# Mutating a nanobody against S-adenosylmethionine decarboxylase proenzyme

The target is bacterial S-adenosylmethionine decarboxylase proenzyme: MAEDVQHKHLIVRAEVSEPPKDKLDTKIWMMELIENIGMKLLKGPYAEYVTKEGNKGVTCVAIIETSHLAMHVWDEVDPALLQLDVYTCGPLDPQLVFSAMQVWKPVKIEWKFLDREYNLKQLDANPFPSPGGP

The starting nanobody, numbered sequentially rather than by an antibody scheme: EVQLQESGGGLVQAGGSLRLSCAASGRTSSSLGMGWFRQAPGKEREFVAEIKWFIGTTYYADSVKGRFTISRDNAKNTVYLQMNSLKPEDTAVYYCAARDVETGEYDYWGQGTQVTVSS

This is the structural model for those sequences.
Amino acid sequence: MAEDVQHKHLIVRAEVSEPPKDKLDTKIWMMELIENIGMKLLKGPYAEYVTKEGNKGVTCVAIIETSHLAMHVWDEVDPALLQLDVYTCGPLDPQLVFSAMQVWKPVKIEWKFLDREYNLKQLDANPFPSPGGP
Amino acid sequence: EVQLQESGGGLVQAGGSLRLSCAASGRTSSSLGMGWFRQAPGKEREFVAEIKWFIGTTYYADSVKGRFTISRDNAKNTVYLQMNSLKPEDTAVYYCAARDVETGEYDYWGQGTQVTVSS
């Protein structure tokens, strides 16, 4: 029998030393990530580079069957801030996402992994839930 | 546009090895990945291997799995095909190809390099 629909969501905050900046490179990377996690691209990815001082960086989003990915980068600081949402309607292995992010040379990765079917259940996280942090 | 130049073909005895190279020039960052195809006389061109550009995921035709390895050197904009345990059936013209990001198809092709495997 086919596997049941799942509702997995990985939320990532990373600090990266070699952030993406080029819109086309970012779209290609996101397409490769979508394929690697076993999802089907429906629309996009769509990317823009924001040029406003204090808010510069690439933004990229994609519609997948039947969820989404979104990435936002703030590259005026070093290491750059990278925010990534990966929401899937099937199984998701967070390690595939972290491996894909290695091209950006992360120096810090914080994340939460949720099962969103009921009660927004946290399956895992790093750092594990603690009150600290900025 | 993307321009592709293969090298490394030649004559080799069965059981031997060759390493093909494909140097890309132009807008390589606009490609979804690069790969190798081959065409033997009288046959249709067939897929051999592909490597994705950023994440580096590789794909192989069943006929070459375990014998061929595709790799890349991003600093040189070059993709390699290491061919080991060569068989006479591997004799073909080998083509480097690149995918276009807008179409998702292999739209860019090199001129090909001959590989001949003698028994």
């Amino acid at each position: 029998m086919a596997e049941d629909v799942q509702h997995k969501h990985l939320i990532v905050r990373a600090e990266v030393s070699e952030p993406p900046k080029d819109k086309l490179d970012t779209k290609i990377w996101m397409m490769e990530l979508i394929e690697n996690i076993g999802m089907k691209l429906l629309k996009g990815p769509y990317a823009e580079y924001v040029t406003k001082e204090g808010n510069k960086g690439v933004t990229c989003v994609a519609i997948i069957e039947t969820s989404h990915l979104a990435m936002h980068v703030w590259d005026e600081v070093d290491p750059a801030l990278l925010q990534l949402d990966v929401y899937t309607c099937g199984p998701l292995d967070p390690q595939l996402v972290f491996s894909a992010m290695q091209v950006w040379k992360p120096v810090k990765i914080e994340w939460k992994f949720l099962d969103r079917e009921y009660n927004l259940k946290q399956l895992d996280a790093n750092p594990f839930p603690s009150p600290g942090g900025p | 546009e993307v321009q592709l130049q293969e090298s490394g073909g030649g004559l080799v005895q069965a059981g031997g090895s060759l390493r093909l190279s494909c140097a890309a020039s132009g807008r390589t960052s606009s490609s979804l990945g690069m790969g190798w195809f081959r065409q033997a006389p009288g046959k249709e061109r067939e897929f051999v291997a592909e490597i994705k550009w950023f994440i580096g995921t590789t794909y192989y035709a069943d006929s070459v799995k375990g014998r061929f390895t595709i790799s890349r050197d991003n600093a040189k904009n070059t993709v390699y095909l290491q061919m080991n345990s060569l068989k006479p059936e591997d004799t073909a013209v080998y083509y480097c190809a690149a995918r276009d990001v807008e179409t998702g198809e292999y739209d860019y092709w090199g001129q090909g390099t001959q590989v001949t495997v003698s028994s």

All structures and binding effects described here are predicted by computer, and none has been measured.

Trial 1. The mutation p.Leu32Glu is predicted to weaken binding relative to the starting design, our first incumbent. Binder Leu32, in CDR1, rests against target Ile28 and Met31, two hydrophobic side chains on a helix. With glutamate there, the model finds no reliable placement for the nanobody. The likely cost is that a carboxylate must shed water to approach a surface that offers it no polar partner.

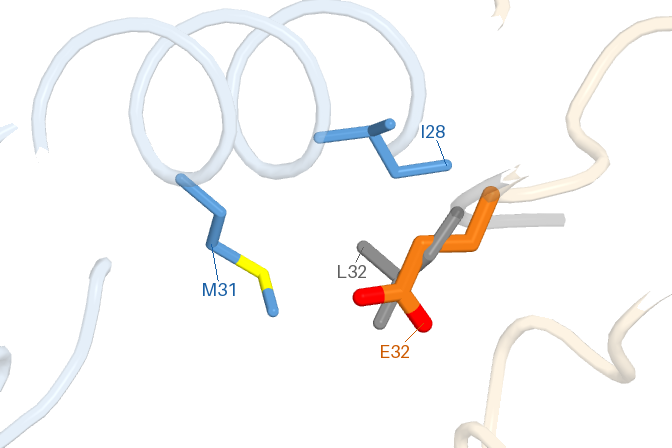
Binder mutation p.Leu32Glu, with the old side chain in gray, the new one in orange, and target Ile28 and Met31 in blue. Throughout, dashed lines are the polar contacts of just the one model drawn; a bond that most other predictions lack is treated as absent in the text.

Trial 2. By the model's reckoning, the p.Ser31Glu variant is a weaker binder than the incumbent. Binder Ser31, also in CDR1, only grazes target Ile28, yet the variant has no well-defined complex. Such a light contact hardly explains the loss, though repulsion from nearby target Asp25 is one possibility.

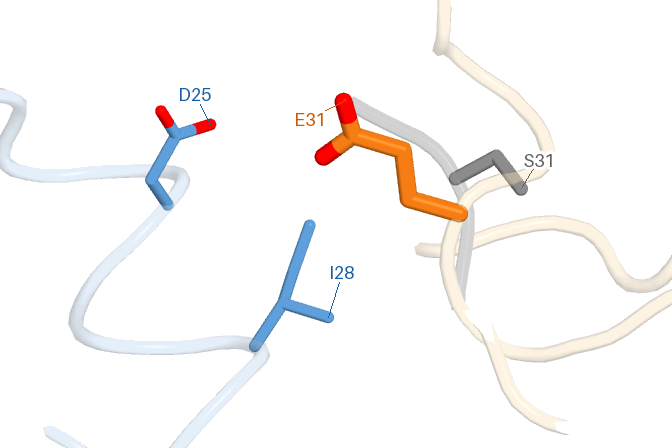
Binder mutation p.Ser31Glu beside target Asp25 and Ile28.

Trial 3. When you put p.Ser29Tyr and p.Tyr59Phe into the binder, predicted affinity for the target roughly holds, and the incumbent stays. In CDR1, Tyr29 skims target Leu24, Asp25 and Ile28 just as the serine does, so the ring adds no real packing. In CDR2, position 59 trades a faint contact with target Glu35 for a faint one with Asn36. Both positions appear peripheral in this design.

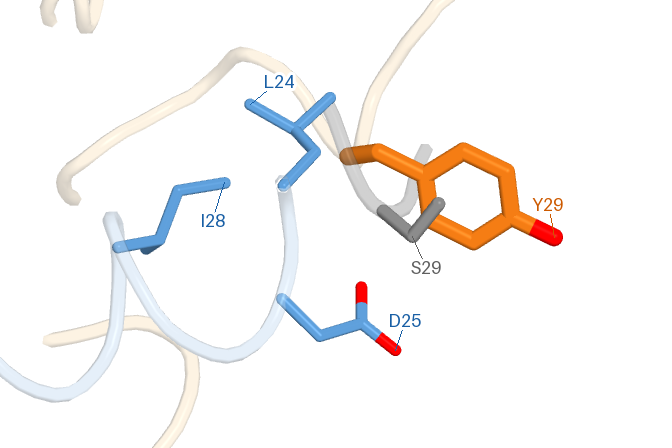
Binder mutation p.Ser29Tyr with target Leu24, Asp25 and Ile28.

Trial 4. The pair p.Leu32Ile and p.Phe54Tyr: a worse binder in the prediction. In the incumbent, binder Leu32 meets target Ile28 and Met31, while Phe54 of CDR2 lies against target Asp25, Ile28, Trp29 and Glu32 and makes a backbone hydrogen bond to that glutamate. The variant cannot be placed with any certainty. Both mutations look conservative, but a shifted branch point or an added hydroxyl could each disturb a close fit, and this trial does not separate them.

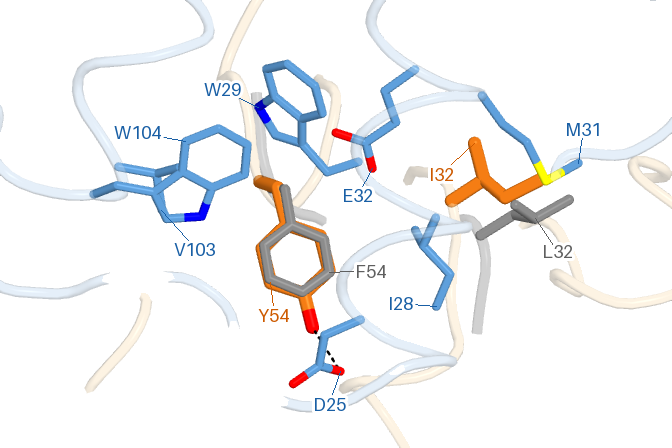
Binder mutations p.Leu32Ile and p.Phe54Tyr among target Asp25, Ile28, Trp29, Met31 and Glu32.

Trial 5. The mutation p.Ile55Glu greatly weakens predicted binding. Binder Ile55, in CDR2, makes a backbone hydrogen bond to target Glu32 and nestles against Glu32, Leu33 and Ala100, so it spans helical segments far apart in the target's sequence. No dependable complex emerges with glutamate. The mutation probably costs twice, removing hydrophobic packing and setting a negative charge next to target Glu32.

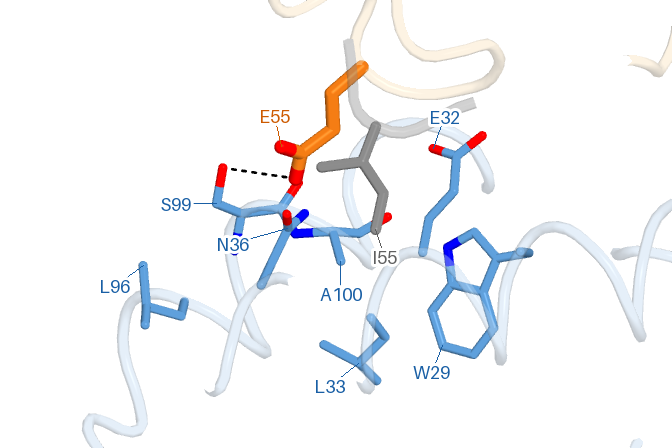
Binder mutation p.Ile55Glu near target Trp29, Glu32, Leu33 and Ala100.

Trial 6. The model rates the p.Ile55Asn variant a far weaker binder than the incumbent. Where the isoleucine fits against target Glu32, Leu33 and Ala100, asparagine leaves the binding arrangement unresolved. Because asparagine is neutral and of broadly similar size, charge repulsion cannot be the whole story at this position. The site seems to need a nonpolar side chain.

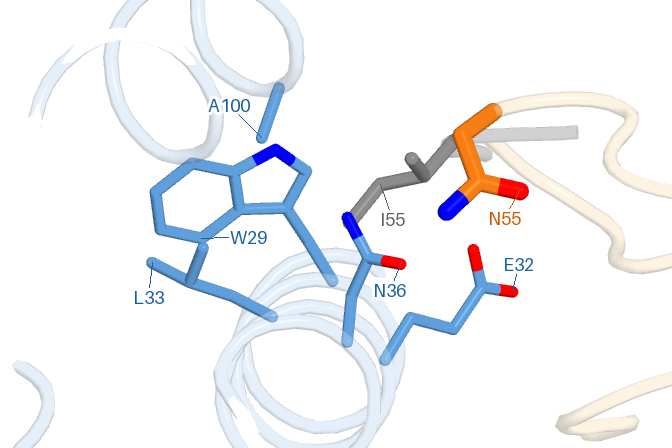
Binder mutation p.Ile55Asn with target Trp29, Glu32, Leu33, Asn36 and Ala100.

Trial 7. When you put p.Thr57Val into the binder, computed affinity stays about level, and the mutation is not carried forward. Binder Thr57, in CDR2, hydrogen-bonds to target Asn36. Valine has nearly the same shape but lacks the hydroxyl, and it merely brushes that residue. This hydrogen bond apparently adds little, perhaps because water serves both partners about as well.

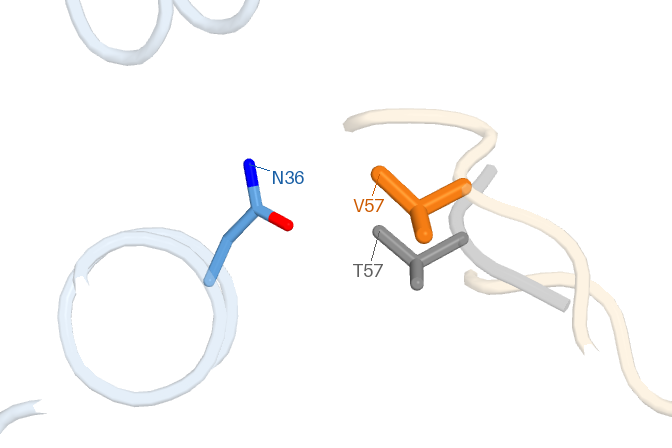
Binder mutation p.Thr57Val next to target Asn36.

Trial 8. The pair p.Ser29Phe and p.Phe54Asn: a much worse binder, as modelled. Binder Ser29 has only glancing contacts in the incumbent, whereas Phe54 covers target Asp25, Ile28, Trp29 and Glu32. The variant yields no trustworthy structure of the complex. Replacing that broad nonpolar surface with a small amide is the likelier cause, although neither mutation is tested alone.

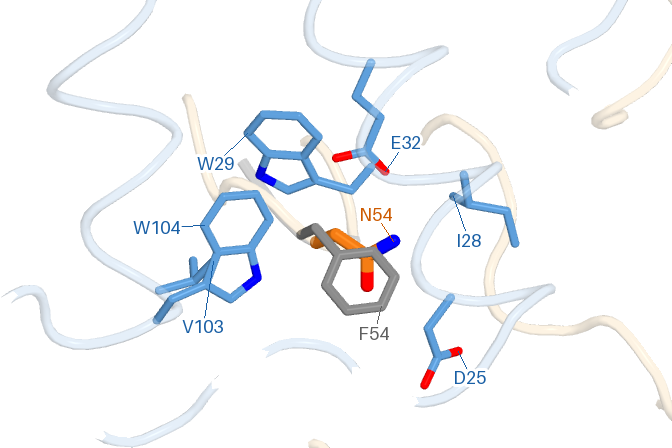
Binder mutation p.Phe54Asn amid target Asp25, Ile28, Trp29 and Glu32.

Trial 9. Together, p.Lys52Gly and p.Ile55Gly are predicted to weaken binding severely. Binder Lys52, in CDR2, lies along target Glu32 and forms a salt bridge with Glu35, while binder Ile55 reaches target Leu33 and Ala100. With both side chains gone, the model cannot settle on a complex. Glycine also frees the backbone, so the loop may become harder to hold in shape.

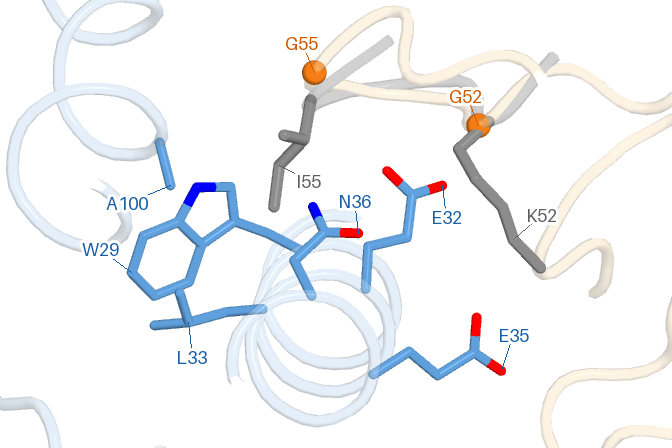
Binder mutations p.Lys52Gly and p.Ile55Gly opposite target Glu32, Leu33, Glu35 and Ala100.

Trial 10. By the model's reckoning, the variant with p.Lys52Gln and p.Phe54Ile is a far stronger binder than the incumbent, and it takes over that role. Binder Gln52 gives up the salt bridge to target Glu35, stays against Glu32, and hydrogen-bonds to the Glu32 backbone and to Asn36. Binder Ile54 keeps the phenylalanine's packing partners and backbone hydrogen bond, and binder Tyr59 gains a hydrogen bond to target Asn36. An amide, which both donates and accepts hydrogen bonds, may suit this polar patch better than a charge does, and isoleucine may fit the helix more snugly than a ring. The credit belongs to the pair.

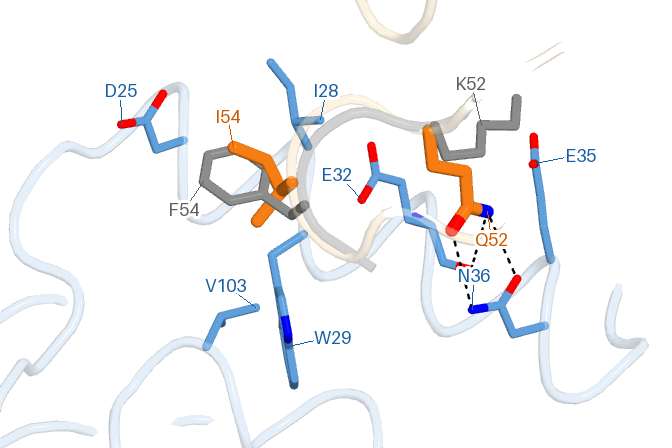
Binder mutations p.Lys52Gln and p.Phe54Ile with target Asp25, Ile28, Trp29, Glu32, Glu35 and Asn36.

Trial 11. When you put p.Trp53His into the binder, predicted affinity rises, and the mutation joins the incumbent. This CDR2 position keeps its backbone hydrogen bond to target Glu32 and now also packs against Ile28. Elsewhere, binder Val101 in CDR3 picks up packing with target Met31, a contact also seen in the starting design, while binder Ile54 loses its packing with target Glu32. The smaller ring may let the loops settle a little differently on the helix.

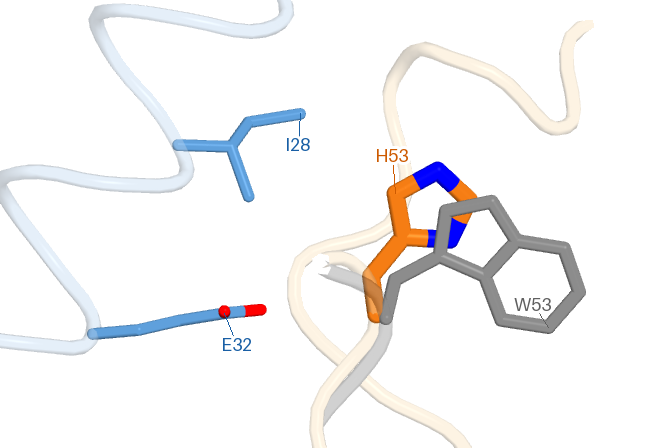
Binder mutation p.Trp53His beside target Ile28 and Glu32.

Trial 12. The pair p.Ser30Phe and p.Gln52Lys: a far worse binder by prediction. In CDR1, Phe30 turns a slight touch on target Leu24 into real packing. Binder Lys52 retains the contact with target Glu32 and the hydrogen bond to Asn36, and restores the salt bridge to Glu35. Binder Ile54 again presses on target Glu32, and a close approach of like charges between binder Glu50 and target Glu35 disappears. These changes all look favorable, so the contacts do not explain the result. A richer set of contacts does not guarantee better predicted binding.

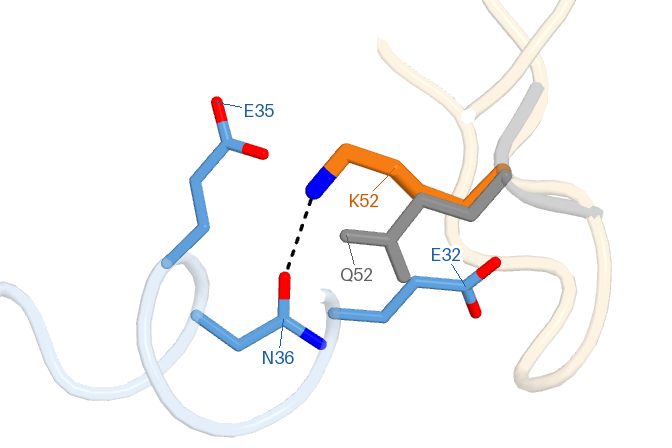
Binder mutation p.Gln52Lys near target Glu32, Glu35 and Asn36.

Trial 13. The mutation p.Ile55Tyr sharply weakens modelled binding. In the incumbent, binder Ile55 sits among target Trp29, Glu32, Leu33 and Ala100, with its backbone hydrogen bond to Glu32 intact. The tyrosine variant has no convincing bound position. Tyrosine offers plenty of nonpolar surface, so its length, flat shape or hydroxyl presumably does not suit this recess.

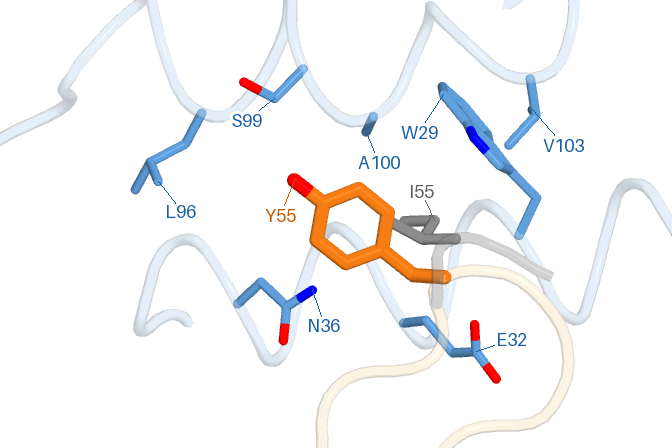
Binder mutation p.Ile55Tyr among target Trp29, Glu32, Ala100 and Val103.

Trial 14. In the model's estimate, the variant with p.Gln52Ser and p.Ile55Gly binds much more weakly than the incumbent. Its placement is too uncertain for new contacts to be read. Serine may be too short to reproduce the glutamine's contacts with target Glu32 and Asn36, and glycine has no side chain to offer target Trp29, Leu33 and Ala100. Both trials with glycine at binder position 55 also alter position 52, so the effects remain entangled.

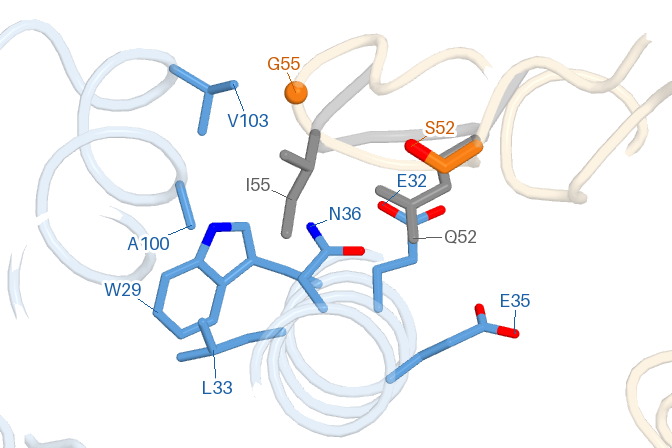
Binder mutations p.Gln52Ser and p.Ile55Gly, overlaid on the incumbent's pose, with target Trp29, Glu32, Leu33, Asn36 and Ala100.

Trial 15. When you put p.Gln52Thr and p.Ile55Glu into the binder, expected affinity falls steeply. The incumbent's hydrogen bond from Gln52 to target Asn36 and its packing around Ile55 give way to an ill-defined complex. Glutamate at binder position 55 is very damaging alone in trial 5, so it could account for this result, and we learn little about threonine.

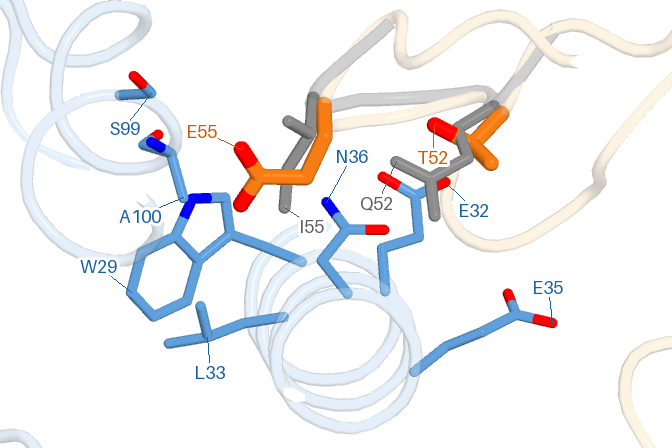
Binder mutations p.Gln52Thr and p.Ile55Glu, superimposed on the incumbent's pose, with target Trp29, Glu32, Leu33, Asn36 and Ala100.

Trial 16. The pair p.Ser29Phe and p.Val101Glu: a worse binder, as computed. Binder position 29 goes from light contact with target Leu24 and Ile28 to no lasting contact at all. Binder Val101 packs against target Ile28 and Met31, which the glutamate scarcely reaches. As in trial 1, a carboxylate seems poorly matched to this hydrophobic patch, though the phenylalanine may share the blame.

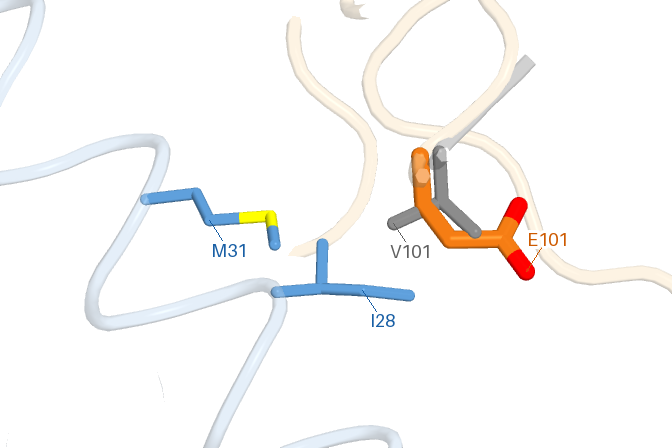
Binder mutation p.Val101Glu beside target Ile28 and Met31.

Trial 17. Combining p.Ile55Arg and p.Tyr59Ile greatly weakens predicted binding. The mutations replace the side chain that fits against target Trp29, Glu32, Leu33 and Ala100 and the one that hydrogen-bonds to target Asn36, and no clear binding mode remains. Arginine might seem a natural partner for target Glu32, but a long, charged side chain probably fits badly in this largely nonpolar recess. The change at binder position 59 may add to the loss.

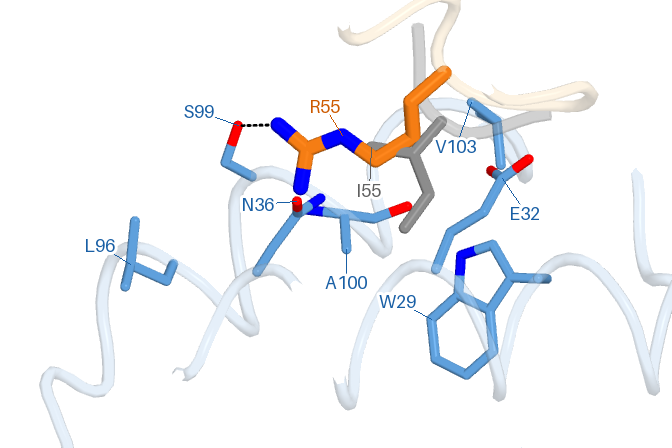
Binder mutation p.Ile55Arg near target Trp29, Glu32, Asn36 and Ala100.

Trial 18. By the model's reckoning, the variant with p.Ser31Phe and p.Gly104Arg is a stronger binder than the incumbent, and both mutations are kept. Binder Phe31 only grazes target Ile28, as the serine does. In CDR3, Gly104 has no persistent contact with the target, whereas Arg104 lies against target Met31. Arginine can pack through its methylene chain and flat guanidinium group, which may explain the gain, but its effect is not isolated from that of Phe31.

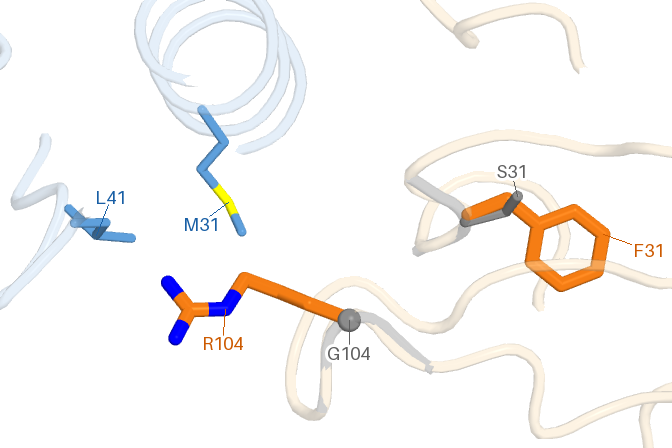
Binder mutations p.Ser31Phe and p.Gly104Arg with target Met31 and Leu41.

The best design overall carries p.Ser31Phe, p.Lys52Gln, p.Trp53His, p.Phe54Ile and p.Gly104Arg. Its modelled interface is well defined, and it is predicted to bind far better than the starting nanobody.

Its sequence is: EVQLQESGGGLVQAGGSLRLSCAASGRTSSFLGMGWFRQAPGKEREFVAEIQHIIGTTYYADSVKGRFTISRDNAKNTVYLQMNSLKPEDTAVYYCAARDVETREYDYWGQGTQVTVSS

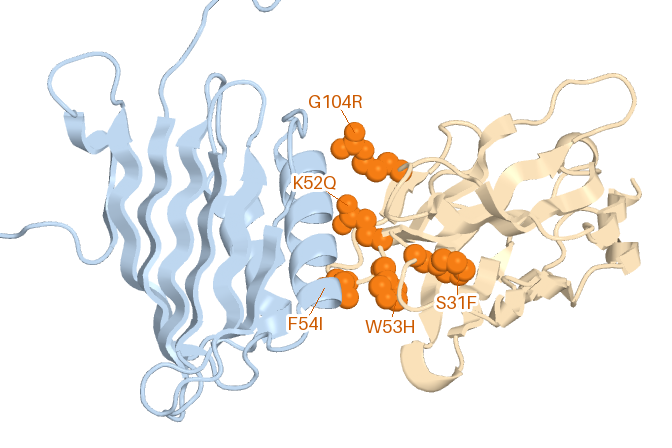
The whole final complex, with the target in pale blue, the binder in pale orange, and side chains that differ from the start as orange spheres.

What does this target want from a binder? The predictions favor a CDR2 loop seated on the helical stretch from target Asp25 to Asn36, with binder positions 53, 54 and 55 making backbone hydrogen bonds to target Glu32. The clearest preference is for isoleucine at position 55, against target Trp29, Leu33 and Ala100. Glutamate, asparagine and tyrosine each fare far worse there, as do the pairs containing glycine or arginine. Other aliphatic residues remain untested.

Beside that anchor, the predictions favor neutral, polar glutamine at binder position 52 together with branched, nonpolar isoleucine at 54, and histidine over tryptophan at 53. Binder Gln52, Thr57 and Tyr59 all hydrogen-bond to target Asn36, although the Thr57 bond appears dispensable in the starting design. Target Glu35 forms a salt bridge with binder Arg99 but also lies near the like charge of binder Glu50, and no trial mutates either binder residue.

Over target Ile28 and Met31, the predictions favor side chains that supply packing: leucine at binder position 32, valine at 101, and arginine at 104, which is tested only alongside Phe31. They argue against glutamate at binder positions 31, 32 and 55, and probably 101, and against counting on a salt bridge from position 52, since the designs that have one are outperformed by those with glutamine and an intact Ile55.